The target was the nascent polypeptide-associated complex protein of Euryarchaeota, or possibly one domain of it. Its site combined a methionine-rich helix, a set of strands and nearby loops. The binder was a 119-residue nanobody, numbered sequentially here and not by an antibody scheme. All structures and binding effects described here came from a model and are not experimental findings.

Target sequence: MAKKPAGMRGINPKAMNQMMKQMGIDSSEIENVEQVIIRTADTEIIFDDASVTKVAAPGMLTYQVVGNPREVPRETPIPEEDIALVAEQTGKSQDEARAALKETGGDLAEAIMKLSE

Starting binder: QVQLVESGGGLVQAGGSLRLSCGASGTISLLIWMGWYRQASGKQRELVASILAGGTTEYADSVKGRFTISRDNAKNTVYLQMNSLKPEDTAVYYCKAFEFLLGTWYEYWGQGTQVTVSS

Modelled complex:
């Protein structure tokens, strides 16, 4: 009869959490997460309904993100001051100014021209 | 699932050195805790050394100053450098890890590697 350590084993969650705390490892759920965005130079990885768990121990802090991500090309952020300027110059709403700047790739003069038509 | 594979055991003269390695495969997450246990013939398995992903270590009193645990987080690999070996260090050495995945902790053991220290 051979005894081999098995791979994965289910353990009572309360007993496991207490053992982890005794080793200085603490985990907690981050509540009410609306979105997680991992932004790289040219892409974004977006979780719209992620569950996020913080795991902390001496000398380390990690976040575990669980969900169904989508990966999209990164858009250059539109500065709020540019949106405000376009809205002021054209008399249009902030949402209209934002959309115009998005259509023109951040070009202020072009966005103002579009909204003044 | 996660598989832990030890290597580096063998026969060595007292006063000698060995380096054990344990590689983890089959995981997409960082193993938060990794460690080494040993079991001498007829004895209970005992913790030798442990290391957290952040680098914090713990050692059994019987090995302090002689053994050094380290890890490579990118590879999920843990090492045990064993110096100034004594016949009392003779045992099967087991790698152990904890994984936190989907809100649950999982415990994994390796198959073990024999270390024999002769007089």
């Amino acid at each position: 009869m051979a005894k081999k350590p098995a791979g994965m084993r289910g353990i009572n969650p309360k007993a496991m959490n207490q053992m982890m705390k005794q080793m200085g490892i603490d985990s907690s759920e981050i509540e009410n997460v609306e979105q997680v965005i991992i932004r790289t130079a040219d892409t974004e990885i977006i979780f719209d309904d992620a569950s996020v768990t913080k795991v902390a121990a001496p000398g380390m802090l990690t976040y575990q993100v669980v969900g169904n991500p989508r990966e999209v090309p990164r858009e250059t952020p539109i500065p709020e001051e540019d949106i405000a300027l376009v809205a002021e110059q054209t008399g249009k709403s902030q949402d209209e100014a934002r959309a115009a700047l998005k259509e023109t790739g951040g070009d202020l003069a072009e966005a103002i021209m579009k909204l003044s038509e | 699932q996660v598989q832990l594979v030890e290597s580096g055991g063998g026969l060595v003269q007292a006063g000698g050195s060995l380096r054990l390695s344990c590689g983890a495969s089959g995981t997409i997450s960082l193993l938060i805790w990794m460690g080494w246990y040993r079991q001498a013939s007829g004895k209970q398995r005992e913790l030798v050394a442990s290391i957290l992903a952040g680098g914090t270590t713990e050692y059994a009193d019987s090995v302090k100053g002689r053994f050094t645990i380290s890890r490579d987080n990118a590879k999920n690999t843990v090492y045990l450098q064993m110096n100034s070996l004594k016949p009392e260090d003779t045992a099967v050495y087991y790698c152990k890890a904890f994984e936190f995945l989907l809100g649950t902790w999982y415990e994994y053991w390796g198959q073990g590697t024999q270390v024999t220290v002769s007089s």

At the start, binder CDR3 residues Phe98 and Trp105 lay against target helix residues Met16 and Met20, while binder Phe100 and Leu102 made backbone hydrogen bonds to target strand residue Gln64. CDR1 and CDR2 covered target Ile25, Pro58 and Met60. Each step swapped binder residues in the reference, the best design up to that point.

Step 1 modified the binder through Ile32→Gln/Tyr106→Met, and its predicted affinity held steady. In CDR1, Ile32 had packed against target Ile25 and Met60, whereas Gln32 met Val55 and hydrogen-bonded to Thr62. In CDR3, Met106 kept the contact with target Met8 and added Gly7, but binder Thr56 lost its hydrogen bond to the target Pro58 backbone. Gains and losses may have cancelled, and the starting design remained the reference.

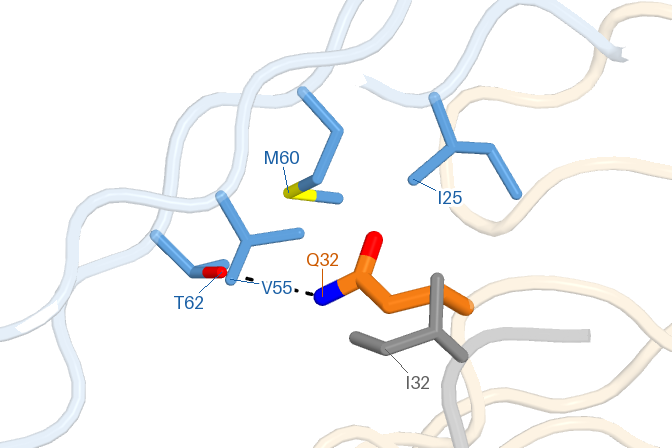
Ile32→Gln with target Ile25, Val55, Met60 and Thr62, showing the old side chain in gray, the new one in orange and target residues in blue. In every panel, a dashed line is a polar contact in that particular model; the text goes by what most predictions agree on, which may be fewer bonds.

Step 2 checked Phe100→Asn/Trp105→Tyr in silico, and it looked like an upgrade. Phe100 had leaned on a largely polar patch of target Ser27, Thr53, Val55 and Gln64. Asn100 kept the Val55 contact and backbone bond while adding hydrogen bonds to Ser27 and Gln64, plausibly a better chemical match. Tyr105 still covered target Met16, Met20 and Ile25, trading Val55 for Ser27. Binder Leu30 gained target Val55 and Met60, while binder Leu52 left Ile25. The pair entered the reference, with neither swap's share isolated.

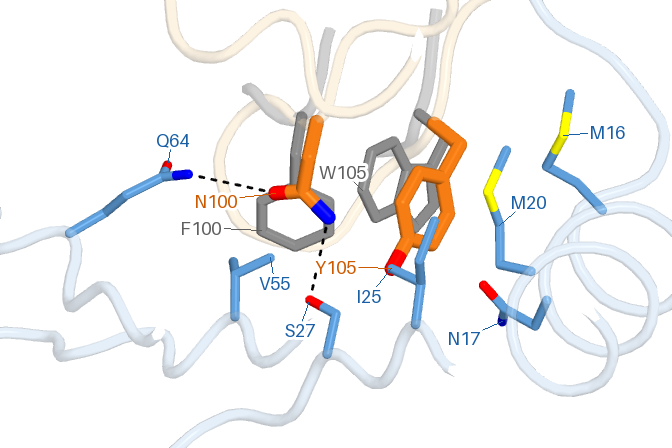
Phe100→Asn/Trp105→Tyr with target Met16, Met20, Ile25, Ser27, Val55 and Gln64.

Step 3 was Phe98→Ala/Glu107→Gln/Tyr108→Gln in CDR3, and the computed call was worse. Phe98 had covered target Met16, Met19 and Met20, but Ala98 only grazed Met20. Position 107 moved from target Ile11 to Met16, and position 108 gave up its packing on Gly7. Binder Asn100 also lost its side-chain bond to target Gln64. Uncovering the methionines was a likely cost, though not a separable one.

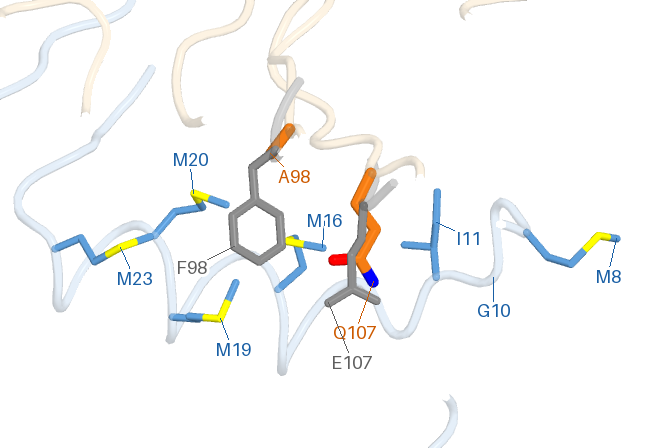
Phe98→Ala and Glu107→Gln with target Ile11, Met16, Met19 and Met20.

Introducing Ile32→Tyr in step 4 decreased predicted affinity. The ring kept target Ile25, exchanged Met60 for Val55 and Thr62, and hydrogen-bonded to Thr62. However, binder Leu30 lost target Val55, and binder Asn100 lost its side-chain bond to target Gln64. The bulkier residue seemed to make its contacts at its neighbours' expense.

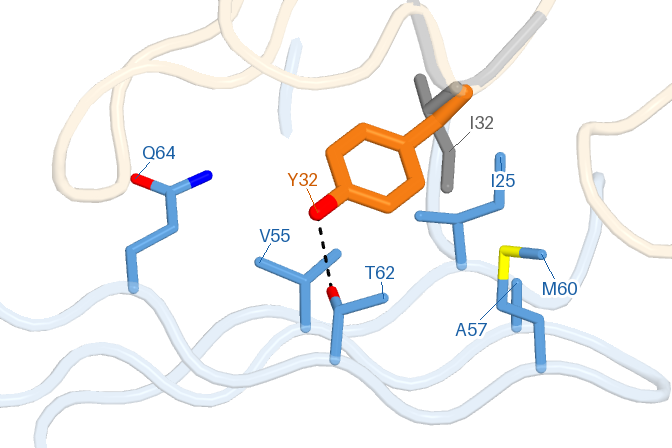
Ile32→Tyr with target Ile25, Val55, Met60, Thr62 and Gln64.

Step 5, Leu102→Gln/Tyr105→Leu, was expected to come out behind the reference. Gln102 preserved the backbone bond to target Gln64 and the packing on Val66. Leu105 held target Met16 and Met20 but no longer reached Ile25 or Ser27. The pose shifted, and binder Phe98 came off target Met20. Leucine may have been too short to bridge helix and strand.

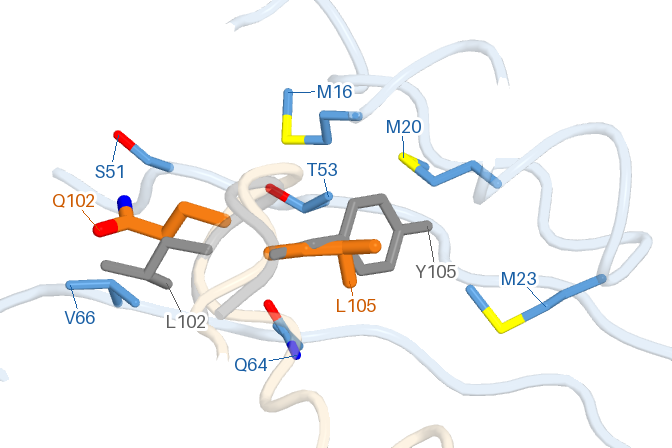
Leu102→Gln/Tyr105→Leu with target Met16, Met20, Gln64 and Val66.

In step 6, the model estimated that Gly54→Leu/Gly103→Pro sharply diminished binding. Gly54 in CDR2 had brushed the target's Pro58 to Met60 stretch, and Gly103 in CDR3 had brushed Ser27 and Thr53. The variant had no reliable pose, so its contacts could not be read. Glycine permits backbone angles that other residues resist, and either loop may have depended on that.

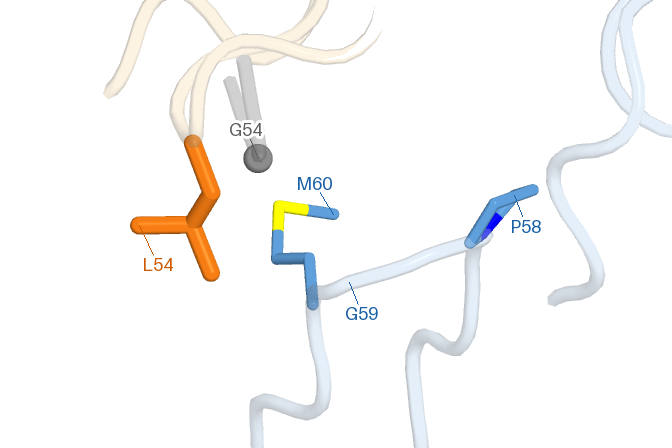
Gly54→Leu with target Pro58, Gly59 and Met60.

Step 7 altered the binder through Asn100→Pro/Tyr108→Gln, and predicted affinity fell steeply. The model could not place the variant with confidence. Proline lacks both the side-chain amide that had bonded to target Ser27 and Gln64 and a backbone NH, which made it a reasonable suspect. The ring that had rested on target Gly7 was removed too.

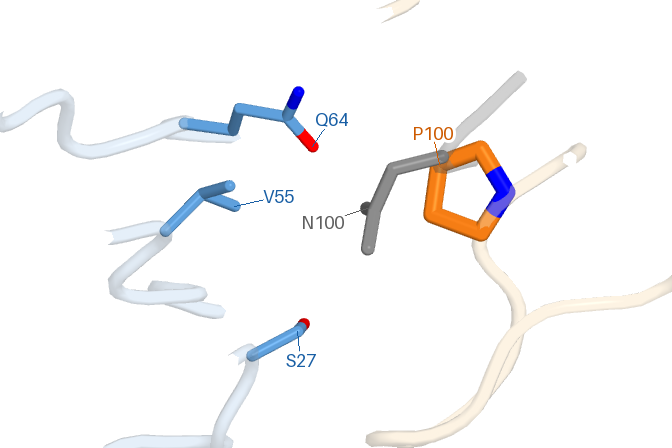
Asn100→Pro with target Ser27, Val55 and Gln64.

Checked in silico, Leu30→Arg/Leu52→Ile looked like a downgrade in step 8. Leu30 in CDR1 had packed on target Val55 and Met60, whereas Arg30 found no lasting partner, as might be expected of a charge beside nonpolar residues. In CDR2, Ile52 only skimmed target Pro58, where leucine had packed. Binder Asn100 also lost its side-chain bond to target Gln64.

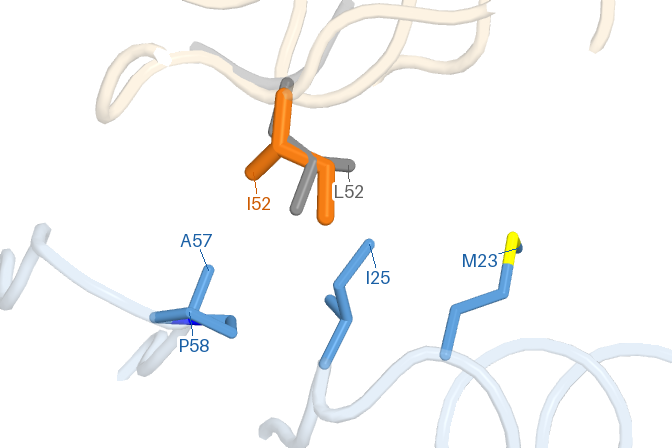
Leu52→Ile with target Met23, Ile25, Ala57 and Pro58.

For step 9, Phe98→Glu/Tyr105→Phe, the computed call was much worse. No dependable pose emerged. Glu98 put a carboxylate where a ring had covered target Met16, Met19 and Met20, while Phe105 merely dropped a hydroxyl. The charge seemed the likelier cause, but neither swap was tried alone.

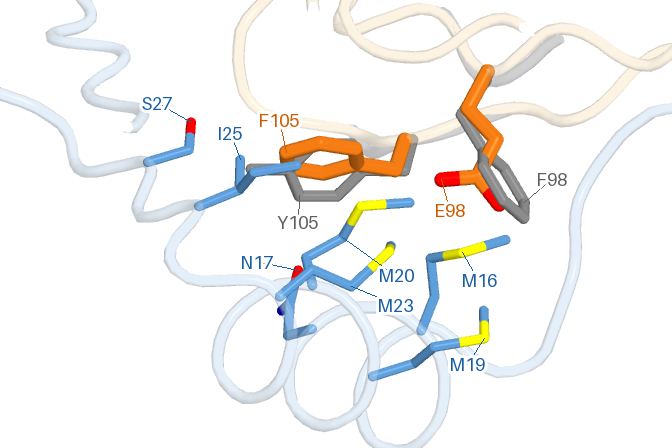
Phe98→Glu/Tyr105→Phe laid onto the earlier design's pose, with target Met16, Met19, Met20, Ile25 and Ser27.

Introducing Ile32→Leu/Ala53→Ser/Gly54→Gln in step 10 greatly decreased predicted affinity. All three original residues had touched target Met60, the glycine only lightly. Changes in shape, polarity and backbone freedom may together have spoiled that fit, but without a credible pose the cause stayed open.

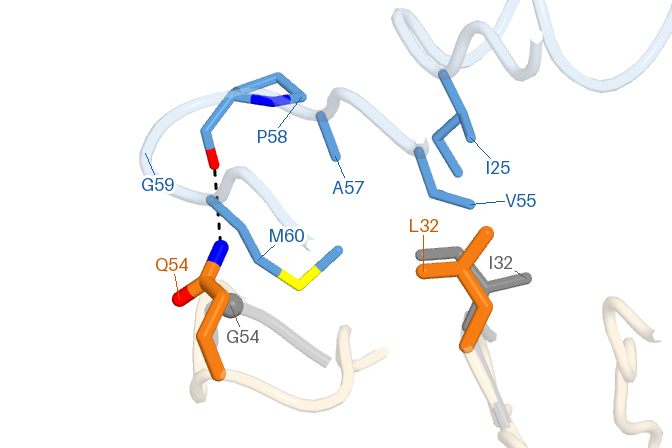
Ile32→Leu and Gly54→Gln with target Ile25, Pro58, Gly59 and Met60.

Step 11, Tyr105→Lys, was expected to land far behind the reference. This lone swap left the model unable to settle on a complex. Tyrosine had spread over target Met16, Met20, Ile25 and Ser27, and a flexible, positively charged chain was presumably a poor cover for that mostly nonpolar surface.

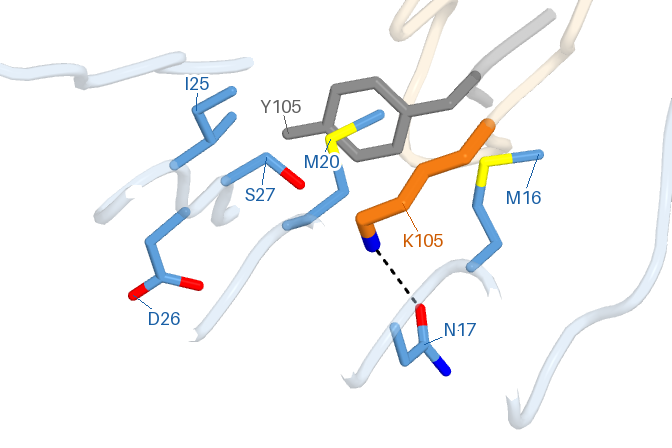
Tyr105→Lys with target Met16, Met20, Ile25 and Ser27.

The model estimated that Gly54→Arg, in step 12, diminished binding. Arg54 packed on target Met60, which glycine had only brushed, but the pose moved and binder Leu30 lost that same methionine. Along with the leucine and glutamine combinations, this suggested that position 54 poorly accommodated a sizeable side chain.

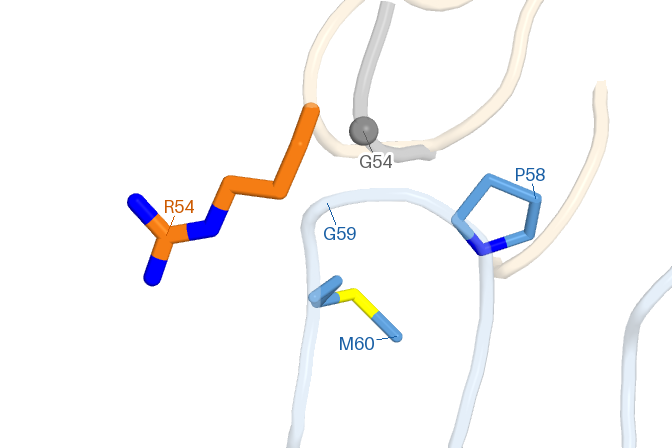
Gly54→Arg with target Pro58, Gly59 and Met60.

Step 13 changed the binder through Phe98→Gly/Leu102→Phe, and predicted affinity dropped sharply. The variant's placement was too uncertain to interpret. Glycine left no side chain to cover the target's helix methionines, echoing the alanine in step 3, while Phe102 added bulk beside target Gln64 and Val66. Either could have contributed.

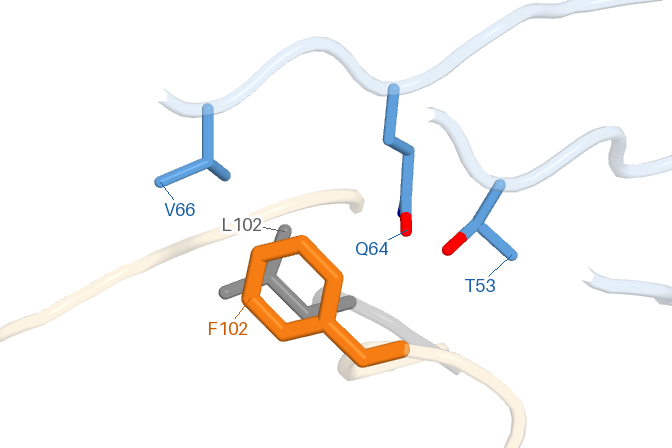
Leu102→Phe with target Thr53, Gln64 and Val66.

Step 14 checked Ile32→Gly/Leu101→Tyr/Gly103→Ala in silico, and it looked like a major downgrade. Gly32 removed the side chain that had packed on target Ile25 and Met60. The other swaps enlarged CDR3 residues that had only grazed target Gln64, Ser27 and Thr53. No trustworthy pose was available to separate lost packing from a distorted loop.

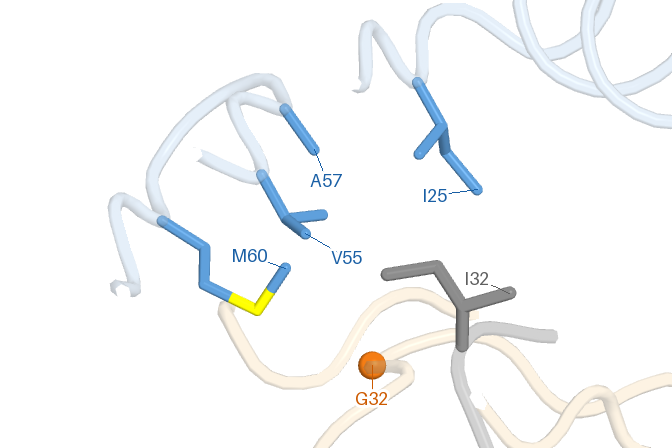
Ile32→Gly with target Ile25, Val55, Ala57 and Met60.

Step 15 was Tyr105→Asp, and the computed call was much worse. As with lysine, no convincing pose remained. Both charges had now fared badly on their own, which suggested that target Met16, Met20 and Ile25 needed a broad, uncharged partner.

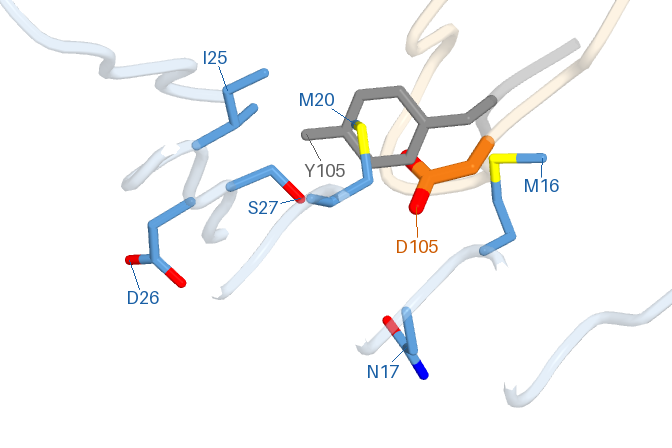
Tyr105→Asp with target Met16, Met20, Ile25 and Ser27.

Introducing Ser29→Trp in step 16 increased predicted affinity. The small CDR1 serine had hardly reached target Gln64, whereas the indole packed on both Gln64 and Val66. It appeared to cover spare strand surface without displacing other contacts. Trp29 was carried into the reference.

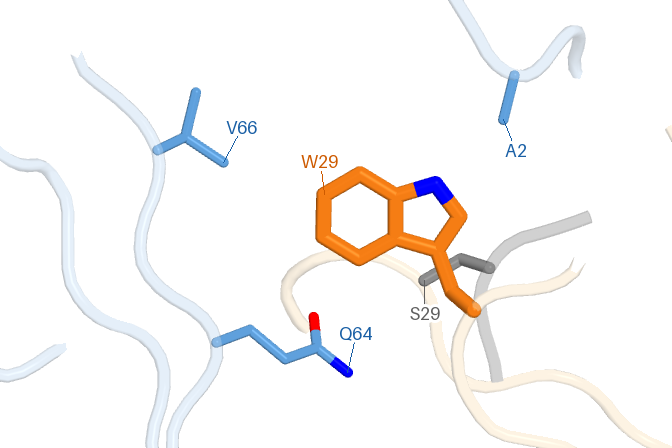
Ser29→Trp with target Ala2, Gln64 and Val66.

Step 17, Thr56→Ile/Phe98→Tyr/Leu101→Ile, was expected to come out ahead of the reference. In CDR2, Ile56 packed on target Pro58, which threonine had by then only skimmed, a natural pairing of nonpolar side chains. Tyr98 kept the ring against target Met16, Met19 and Met20, and Ile101 remained marginal at Gln64. Ile56 made the only evident new contact, but it was not tried alone. All three swaps were kept.

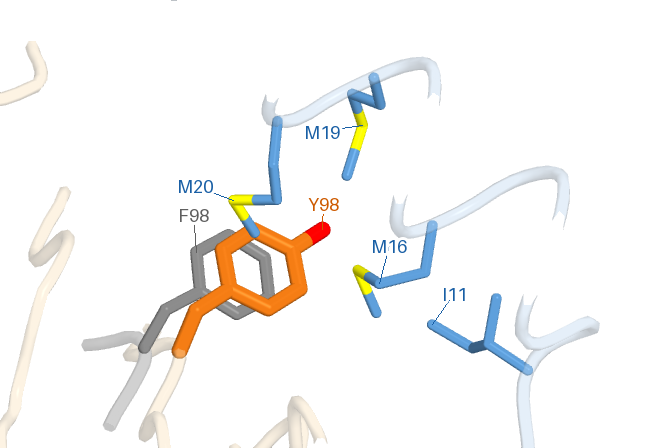
Phe98→Tyr with target Ile11, Met16, Met19 and Met20.

In step 18, the model estimated that Ile32→Gln/Leu102→Ile/Tyr106→Ala greatly diminished binding. It gave no reliable pose. Ala106 removed the ring from target Met8, and Ile102 put a branch next to the backbone that had bonded to target Gln64. Gln32 replaced the isoleucine on target Ile25 and Met60. It had been tolerated in step 1, but with a different background and partner swap, so the cause remained unresolved.

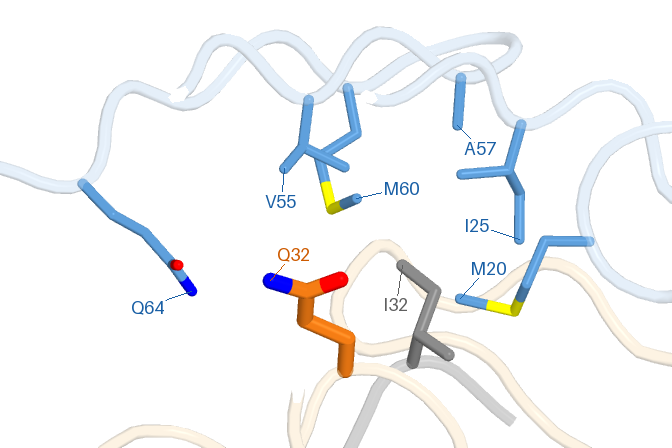
Ile32→Gln with target Met20, Ile25, Val55 and Met60.

Step 19 modified the binder through Trp29→Met/Tyr98→Phe/Tyr108→Phe, and predicted affinity fell. Met29 kept target Gln64 but lost Val66. Phe98 covered the same methionines as tyrosine, and Phe108 lost a faint contact with target Ala6 and Gly7. Reduced coverage at position 29 fitted step 16, although the missing hydroxyls might also have mattered.

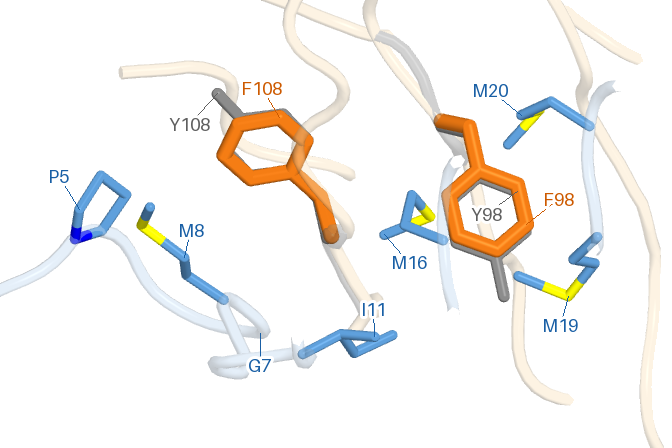
Tyr98→Phe and Tyr108→Phe with target Gly7, Met8, Met16, Met19 and Met20.

The best design overall came from step 17 and carried Ser29→Trp/Thr56→Ile/Phe98→Tyr/Phe100→Asn/Leu101→Ile/Trp105→Tyr. It was predicted to bind far better than the start, with moderate confidence in its interface.

Final binder: QVQLVESGGGLVQAGGSLRLSCGASGTIWLLIWMGWYRQASGKQRELVASILAGGITEYADSVKGRFTISRDNAKNTVYLQMNSLKPEDTAVYYCKAYENILGTYYEYWGQGTQVTVSS

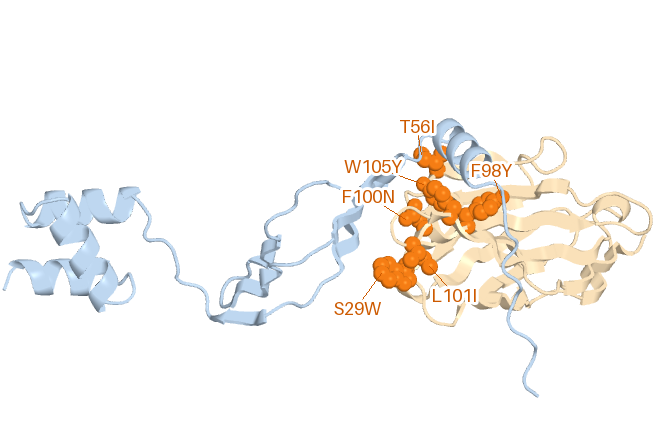
The whole final complex, with the target in pale blue, the binder in pale orange and side chains that differ from the start as orange spheres.

The predictions favored aromatic rings at binder positions 98 and 105, covering the target's helix methionines and Ile25. On the target strands, they favored a polar Asn100 and backbone bonds from positions 100 and 102 to Gln64, with a large Trp29 over Gln64 and Val66. Nonpolar binder residues Leu30, Ile32, Leu52, Ala53 and Ile56 suited the patch around target Val55, Pro58 and Met60. At the edges, the final model retained binder Trp33 on target Met23, binder Tyr106 on target Met8 and a salt bridge from binder Glu107 to target Arg9.

The clearest things to avoid, from single swaps, were charge at binder position 105, tyrosine at 32 and arginine in place of Gly54. Combined swaps argued more tentatively against a tiny or charged residue at 98, charge at 30, proline at 100 and replacing Gly103. Overall, the predictions favored covering open nonpolar surface and matching polar patches without crowding the contacts already in place.